The surface this binder covered was a helix and the neighbouring strands of the target, a siderophore-interacting protein C-terminal domain-containing protein from Microbacterium. Valines, leucines and aromatic rings lay there alongside acidic side chains and exposed backbone. The binder was a 71-residue minibinder, and a script chose its swaps. Every structure and binding outcome here came from a prediction model, and none was measured.

The target sequence: MVRDRTHFLLVGDEGDIAMIHTILRRLPVDAYGQVYIEVDGAKPLPSLAMPEGMVLTWLRRDSRVRRGGSVHDHGALAAGVIDVWLQEWMPDADAAEEPYVIWIGCTASGRVDLLYRDLRARLPMLHVHHPHYDSPR

The starting binder, our first lead: MDRIEKLIEFFAKKFGVDPSDVKKVFEAFEEVSEETGEPYSINTVLLAYVNGDYGGTSPIDKRIFKRLRKR

The predicted pose of the binder on its target:
């Protein structure tokens, strides 16, 4: 059996939930990876269908760490999770041999947009997707 | 090795949490990972911990949080 599980990272905000759900429903049954969706936390969170190997984590902006402060700027949690994900899975980009597919929404965040551009420039062999919508201009 | 320590420090700095709390979650993660043999993301577990959401969709998350609650 050839090792061919594709490792997915999907990151977005509340505006990306419908698109992320569409992507999740189209993933291979053996997909593996992580989904992070940044939300303000004021509303009930929907249930999304996805392959068993995918794990969804809600990044709630209204969550408070009593002594660590809170990260409440739009896109700060999404950008942070991309950084720690890369440190965990791709600490040496030249040695990344696992097939990764990264989808980055949260396009209204300038911080996330800069991260996306940096990834495309530094890791041209990586499958990175970024919707081009909702520019604040 | 210092790879693990780098992950703990990087996460703690990035999200403004106490490295000792991050280490506790990592230790529980290591114990469960050895039992299952399936690779799993430590950062997914750490983010759930930071958010106070102790129930992800993964059975591995449930095992890890059960172990942390014993402490």
């Amino acid at each position: 059996m050839v090792r061919d599980r594709t490792h997915f990272l999907l990151v977005g905000d509340e505006g990306d939930i419908a698109m992320i759900h569409t992507i999740l429903r189209r993933l291979p049954v053996d997909a593996y990876g992580q989904v992070y969706i940044e939300v303000d936390g004021a509303k009930p969170l929907p249930s999304l269908a996805m392959p068993e190997g995918m794990v969804l984590t809600w990044l709630r902006r209204d969550s408070r760490v009593r002594r660590g402060g809170s990260v409440h700027d739009h896109g700060a949690l999404a950008a942070g999770v991309i950084d720690v994900w890369l440190q965990e899975w791709m600490p040496d980009a030249d040695a990344a041999e696992e097939p990764y597919v990264i989808w980055i929404g949260c396009t209204a965040s300038g911080r996330v947009d800069l991260l996306y551009r940096d990834l495309r420039a530094r890791l041209p062999m990586l499958h990175v997707h970024h919707p081009h919508y909702d520019s604040p201009r | 090795m210092d790879r693990i320590e780098k992950l703990i420090e990087f996460f703690a700095k990035k999200f403004g949490v106490d490295p000792s709390d991050v280490k506790k979650v990592f230790e529980a993660f290591e114990e469960v990972s050895e039992e299952t043999g399936e690779p799993y993301s430590i950062n997914t577990v750490l983010l759930a911990y930071v958010n106070g959401d102790y129930g992800g969709t993964s059975p591995i998350d449930k095992r890890i949080f059960k172990r942390l609650r014993k402490r």

## Mutant 1: positions 14 and 39

We began with Lys14→Ala and Pro39→Arg. Lys14, in the binder's first helix, lay against target Gly80 and Val84 and formed a salt bridge with Asp83. Pro39, in a loop, grazed target Tyr32.

The pair was predicted to be roughly affinity-neutral, so the starting design stayed. Neither new residue held a steady contact, the pose shifted, and binder Leu7 left the target helix. The salt bridge seemed dispensable in this setting.

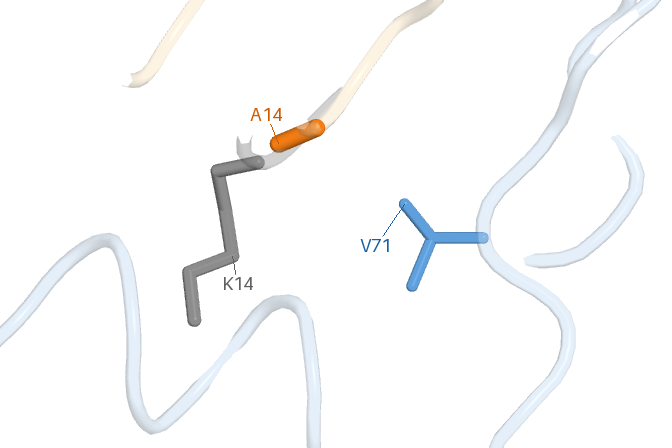
Lys14→Ala near target Val71, with the old binder laid onto the new pose, the old side chain gray, the new one orange and the target blue. Here and below, any dashes link polar atoms that lie close in one sampled model; only those that persist from model to model count as bonds in the text.

## Mutant 2: positions 15 and 44

Next came Phe15→Tyr and Thr44→Leu. Phe15 rested on Leu77, Gly80 and Val84 of the target helix. Thr44, in the binder's third helix, hydrogen-bonded to target Tyr36 and touched Val55.

When these were tried, modelled binding dropped sharply, and no reliable pose emerged. Burying a hydroxyl among nonpolar groups could have been costly, as could losing the threonine's hydrogen bond.

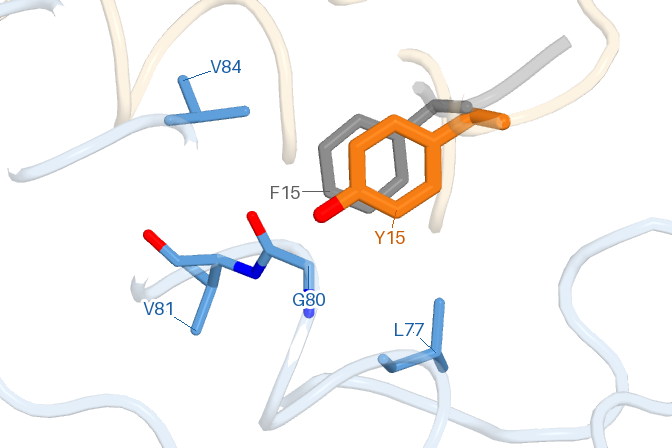
Phe15→Tyr beside target Leu77, Gly80, Val81 and Val84.

## Mutant 3: positions 41 and 50

This mutant combined Ser41→His and Val50→Thr. Ser41, just before the third helix, touched target Gln34 and Trp89 and hydrogen-bonded to Glu88. Val50 only brushed target Ser63 and Val65.

The swaps were expected to weaken the complex, and the binder's placement became uncertain. A histidine ring may have been too bulky for the serine's spot, although its effect was not isolated.

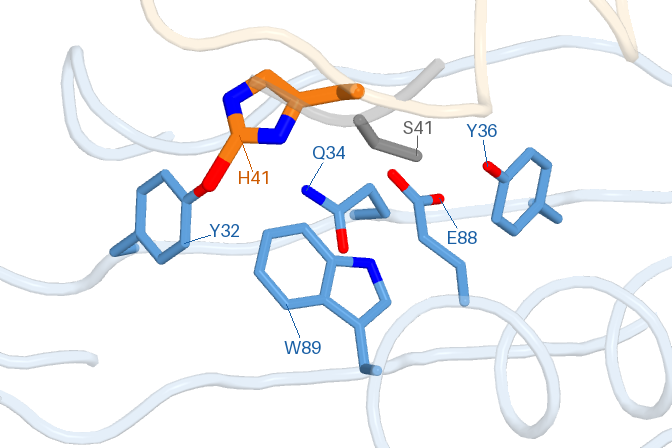
Ser41→His among target Tyr32, Gln34, Tyr36, Glu88 and Trp89.

## Mutant 4: positions 7 and 11

Leu7→Arg and Phe11→Ile both fell in the first helix. Leu7 leaned on target Gln87 and Glu88, and Phe11 on target Val84.

For predicted binding, the pair was detrimental, leaving no trustworthy pose to inspect. Plausibly, a charged side chain and a smaller, branched one covered the target helix less well.

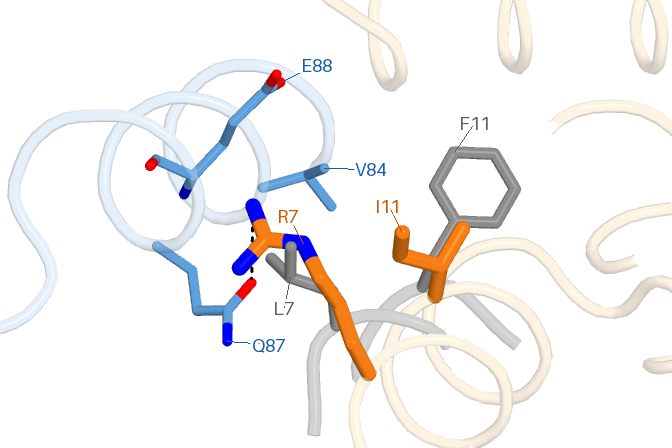
Leu7→Arg and Phe11→Ile with target Val84, Gln87 and Glu88.

## Mutant 5: positions 43 and 47

In the third helix, the swaps were Asn43→Asp and Leu47→Pro. Asn43 hydrogen-bonded to target Glu88 and the backbone of Val84, while Leu47 nestled against target Tyr36, Leu59 and Val81.

Against the current lead, this mutant was predicted to lose heavily, and it found no dependable pose. Chemistry suggested two causes: aspartate would put a negative charge beside target Glu88, and proline tends to break a helix.

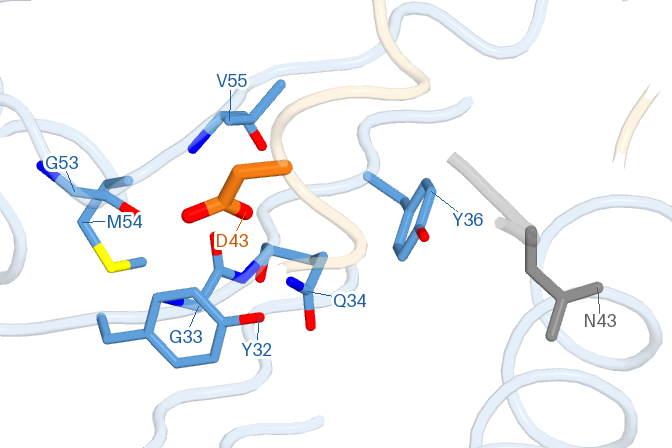
Asn43→Asp, with the mutant laid onto the earlier pose, shown with target residues including Tyr32, Gln34, Tyr36 and Val55.

## Mutant 6: positions 10 and 11

Phe10→Asp and Phe11→Tyr changed adjacent rings in the first helix. Phe10 covered target Asp83, Val84 and Gln87, and Phe11 shared that valine.

In the model, the mutant behaved as a compromised binder, with an unsettled position. Repulsion from target Asp83 was one possible reason, and the added tyrosine hydroxyl another.

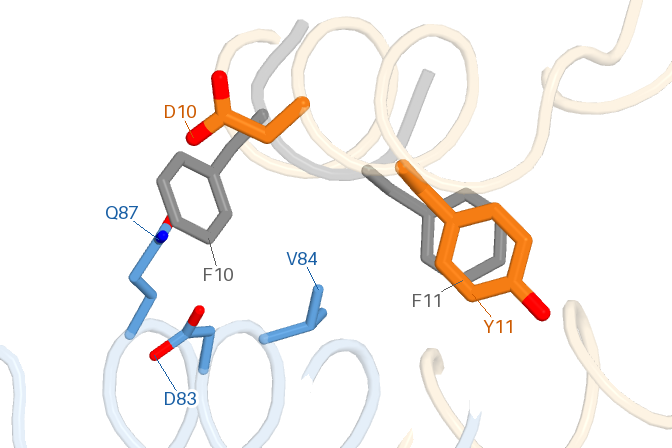
Phe10→Asp and Phe11→Tyr with target Asp83, Val84 and Gln87.

## Mutant 7: positions 14 and 51

Lys14→Leu replaced the salt-bridge partner of target Asp83. Asn51→Arg replaced a third-helix amide that hydrogen-bonded to the backbone of target Trp58.

The prediction marked the pair as strongly affinity-reducing, with no clear docking arrangement. Losing the lysine had been tolerated in the first mutant, so suspicion fell on the long arginine, though leucine might have brought problems of its own.

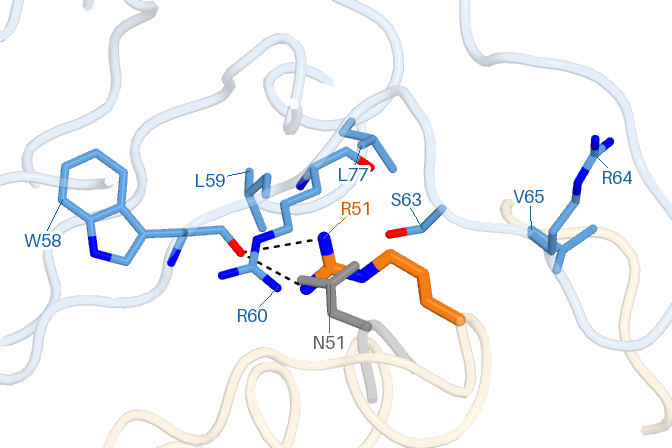
Asn51→Arg with target residues including Trp58, Leu59, Arg60, Ser63 and Arg64.

## Mutant 8: positions 10 and 43

Still on the starting design came Phe10→Lys and Asn43→Leu. Phe10 lay across target Asp83, Val84 and Gln87, and Asn43 made its hydrogen bonds to target Val84 and Glu88.

With these swaps, modelled binding rose, and the mutant became the current lead. Lys10 kept the ring's neighbours and added a salt bridge to target Asp83. Leu43 kept the backbone hydrogen bond to target Glu88 and settled among Tyr36, Val81, Val84 and Trp85. That hydrophobic pocket probably suited leucine better than an amide, but either swap could have supplied the gain.

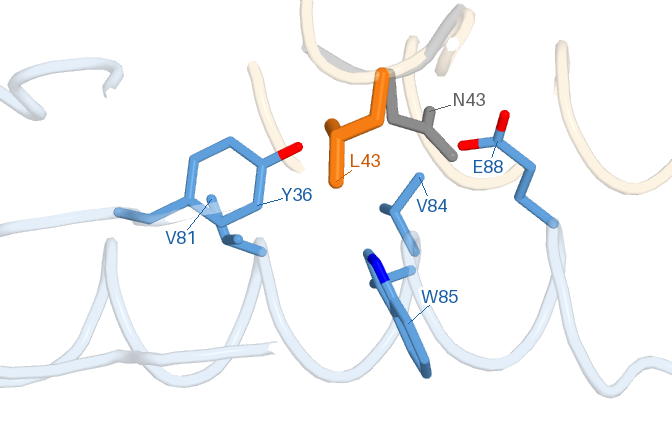
Asn43→Leu among target Tyr36, Val81, Val84, Trp85 and Glu88.

## Mutant 9: positions 41 and 47

The new lead received Ser41→Met and Leu47→His. Ser41 touched target Gln34 and bonded to Glu88, and Leu47 sat against target Tyr36, Thr57, Leu59 and Val81.

These changes were expected to weaken the complex greatly, and the model could not place the binder reliably. Methionine lacked the serine's hydroxyl, and histidine brought polarity to a largely nonpolar patch; both may have mattered.

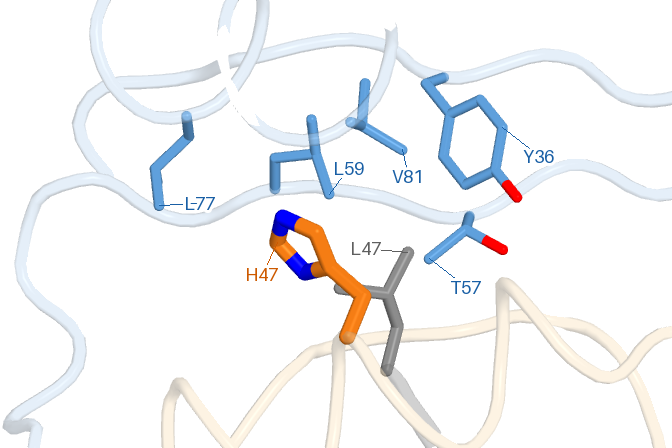
Leu47→His with target Tyr36, Thr57, Leu59, Leu77 and Val81.

## Mutant 10: positions 41 and 43

Ser41→Asn again changed the serine bonded to target Glu88, while Leu43→Val changed the residue seated between target Tyr36 and the target helix.

For computed binding, the combination was highly detrimental, and no convincing pose remained. Valine was perhaps too short to fill the pocket. Every larger replacement for binder Ser41 had also accompanied a loss, hinting at limited room, though always alongside another swap.

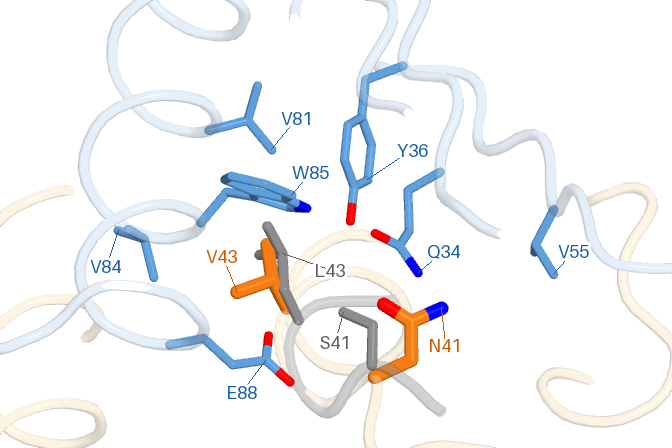
Leu43→Val and Ser41→Asn with target residues including Gln34, Tyr36, Val84, Trp85 and Glu88.

## Mutant 11: positions 17 and 39

Val17→Ala and Pro39→Arg were both loop swaps. Val17 had no lasting contact with the target, and Pro39 now rested on target Tyr32.

Against the current lead, the pair was predicted to win, and both swaps were carried forward. Arg39 hydrogen-bonded to target Tyr32, lay against Trp89 and formed a salt bridge with Glu98. Ala17 merely skimmed target Arg66, and binder Asn51 lost its bond to target Trp58.

The contacts pointed to the arginine, whose flat, charged tip suits aromatic and acidic neighbours. Yet the same swap had made no steady contact in the first mutant, so its value probably depended on the rest of the binder.

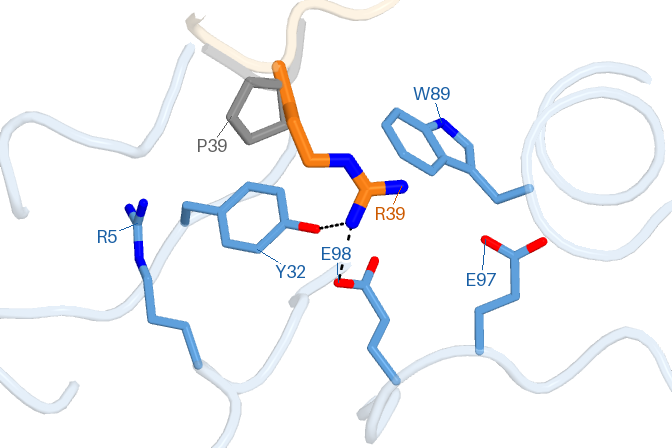
Pro39→Arg with target Arg5, Tyr32, Trp89, Glu97 and Glu98.

## Mutant 12: positions 7 and 42

Then came Leu7→Arg and Ile42→Tyr. Leu7 touched target Gln87 and Glu88. Ile42, in the third helix, pressed against that glutamate and bonded to it through the binder's backbone.

The mutant behaved, by prediction, as a severely compromised binder. Arg7 held no steady contact, Tyr42 kept only the backbone bond, and binder Lys10 lost its packing against target Asp83 and Val84. Despite the nearby acids, this stretch seemed to prefer aliphatic side chains, consistent with the earlier arginine at position 7.

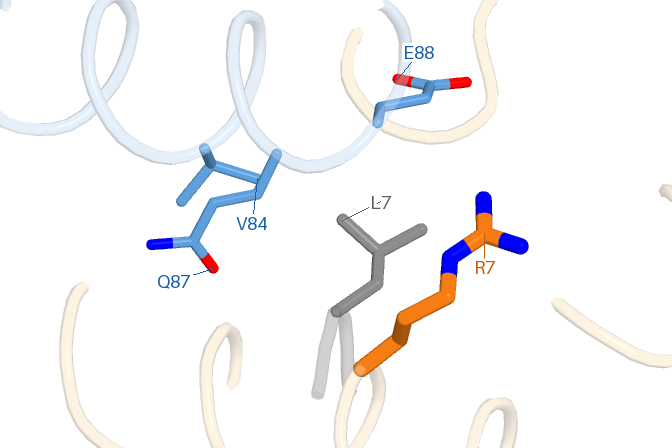
Leu7→Arg beside target Val84, Gln87 and Glu88.

## Mutant 13: positions 16 and 43

Gly16→Tyr and Leu43→Trp each introduced an aromatic side chain. Gly16, in a loop, made a backbone hydrogen bond to target Arg66, and Leu43 occupied the target pocket of Tyr36, Val81, Val84 and Trp85.

The computed verdict was strongly affinity-reducing. The pose shifted, and Trp43 touched only target Val84 and Glu88. Tyr16 found target Arg66, Arg67 and Val71, but binder Arg3 and Leu7 lost contacts. Taken with the valine result, this suggested a pocket sized for leucine.

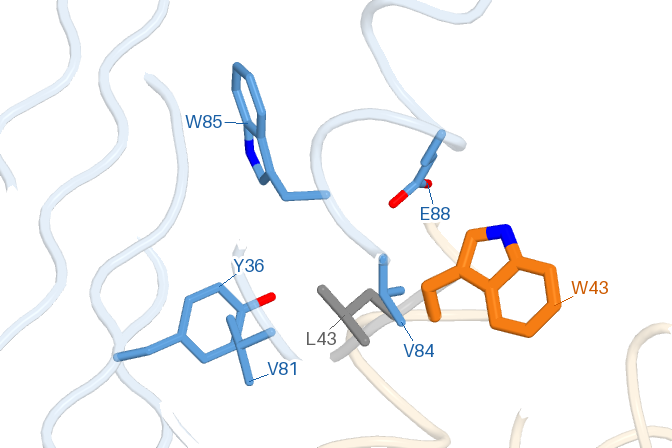
Leu43→Trp with target Tyr36, Val81, Val84, Trp85 and Glu88.

## Mutant 14: positions 3 and 58

Here the swaps were Arg3→Phe and Ser58→Ala. Arg3, early in the first helix, rested on target Pro91, and Ser58, in a loop, scarcely reached target Val55.

Once they were tried, binding dropped in the model. Phe3 touched target Glu88 as well as Pro91, Ala58 stayed marginal, and binder Asp53 gained a salt bridge to target Arg60. The contacts did not explain the loss.

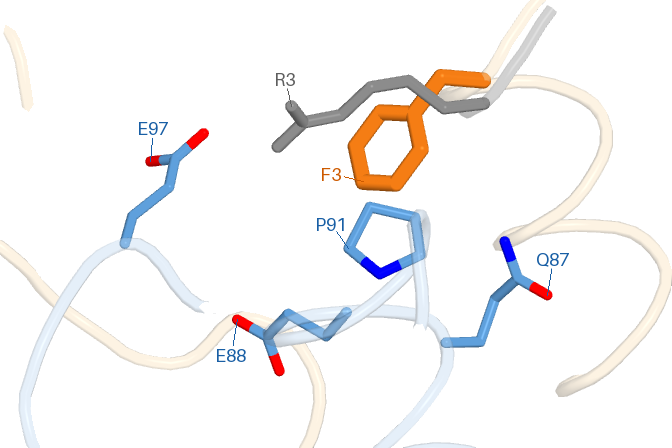
Arg3→Phe with target Gln87, Glu88, Pro91 and Glu97.

## Mutant 15: positions 47 and 51

Leu47→Val and Asn51→Gln shortened one third-helix side chain and lengthened another. Leu47 contacted target Tyr36, Thr57, Leu59 and Val81, and Asn51 now hydrogen-bonded to target Ser63.

The pair was expected to strengthen the complex, and this became the current lead. Val47 kept only target Thr57 and Leu59, while Gln51 bonded to the backbone of target Trp58 and Arg60. Binder Thr44 added a backbone hydrogen bond to target Tyr36. Perhaps valine let the helix settle closer while glutamine supplied extra reach, but their contributions were not separated.

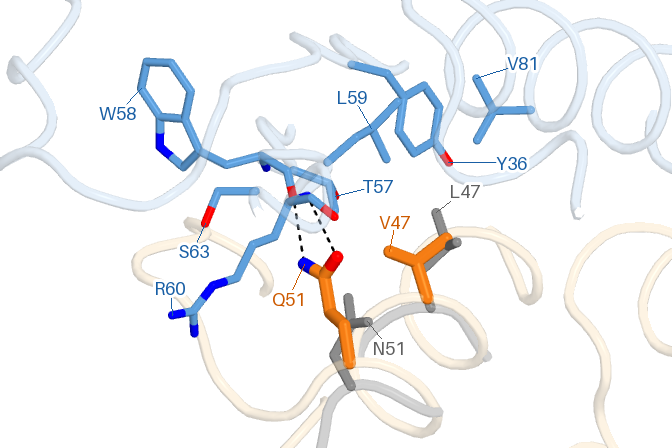
Leu47→Val and Asn51→Gln with target Tyr36, Thr57, Trp58, Leu59, Arg60, Ser63 and Val81.

## Mutant 16: positions 42 and 62

Ile42→Lys changed the residue lying against target Glu88, and Lys62→Arg changed a fourth-helix residue with no stable target contact.

For predicted binding, the swaps were very detrimental. Lys42 kept the isoleucine's contacts without forming a salt bridge, and Arg62 stayed unengaged. Elsewhere, binder Thr57 lost its hydrogen bonds to target Leu56, and binder Tyr54 left target Arg60. Loosening that loop may have outweighed the contacts gained, such as binder Asp53 pairing with target Arg60, though why it loosened was unclear.

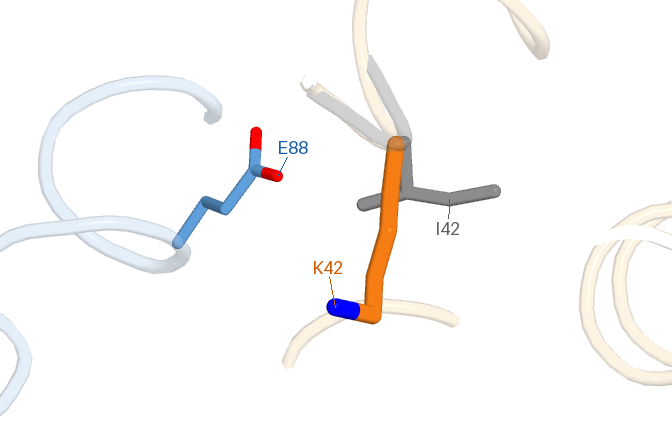
Ile42→Lys beside target Glu88.

## What the predictions favored

The best design overall was mutant 15: MDRIEKLIEKFAKKFGADPSDVKKVFEAFEEVSEETGERYSILTVLVAYVQGDYGGTSPIDKRIFKRLRKR

It carried Phe10→Lys, Val17→Ala, Pro39→Arg, Asn43→Leu, Leu47→Val and Asn51→Gln. Its predicted binding was far better than the starting design's, and its interface was modelled with confidence.

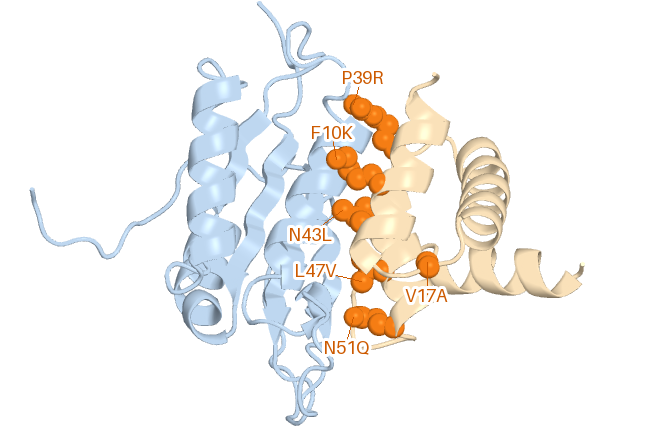
The whole final complex, with the target pale blue, the binder pale orange and the side chains that differ from the start as orange spheres.

So what did this target want? Swaps always came in pairs, so each preference was an inference. At the centre, the predictions favored leucine at binder position 43, between target Tyr36 and the target helix, with a modest aliphatic residue at 47. Binder Leu7, Phe11, Phe15 and Ile42 supplied nonpolar cover along that helix.

Around this core, they favored positive side chains at binder positions 10 and 39, near target Asp83 and Glu98, while binder Lys14 seemed less essential. They kept small hydroxyl residues at 41 and 44 for target Glu88 and Tyr36. Binder Gln51 and the loop from Tyr54 to Thr57 secured the target strand, largely through hydrogen bonds to its backbone.

The predictions went against designs with acids facing the acidic target helix, larger residues at binder position 41, valine or tryptophan at 43, proline or histidine at 47, or charges replacing the aliphatic side chains at 7 and 42.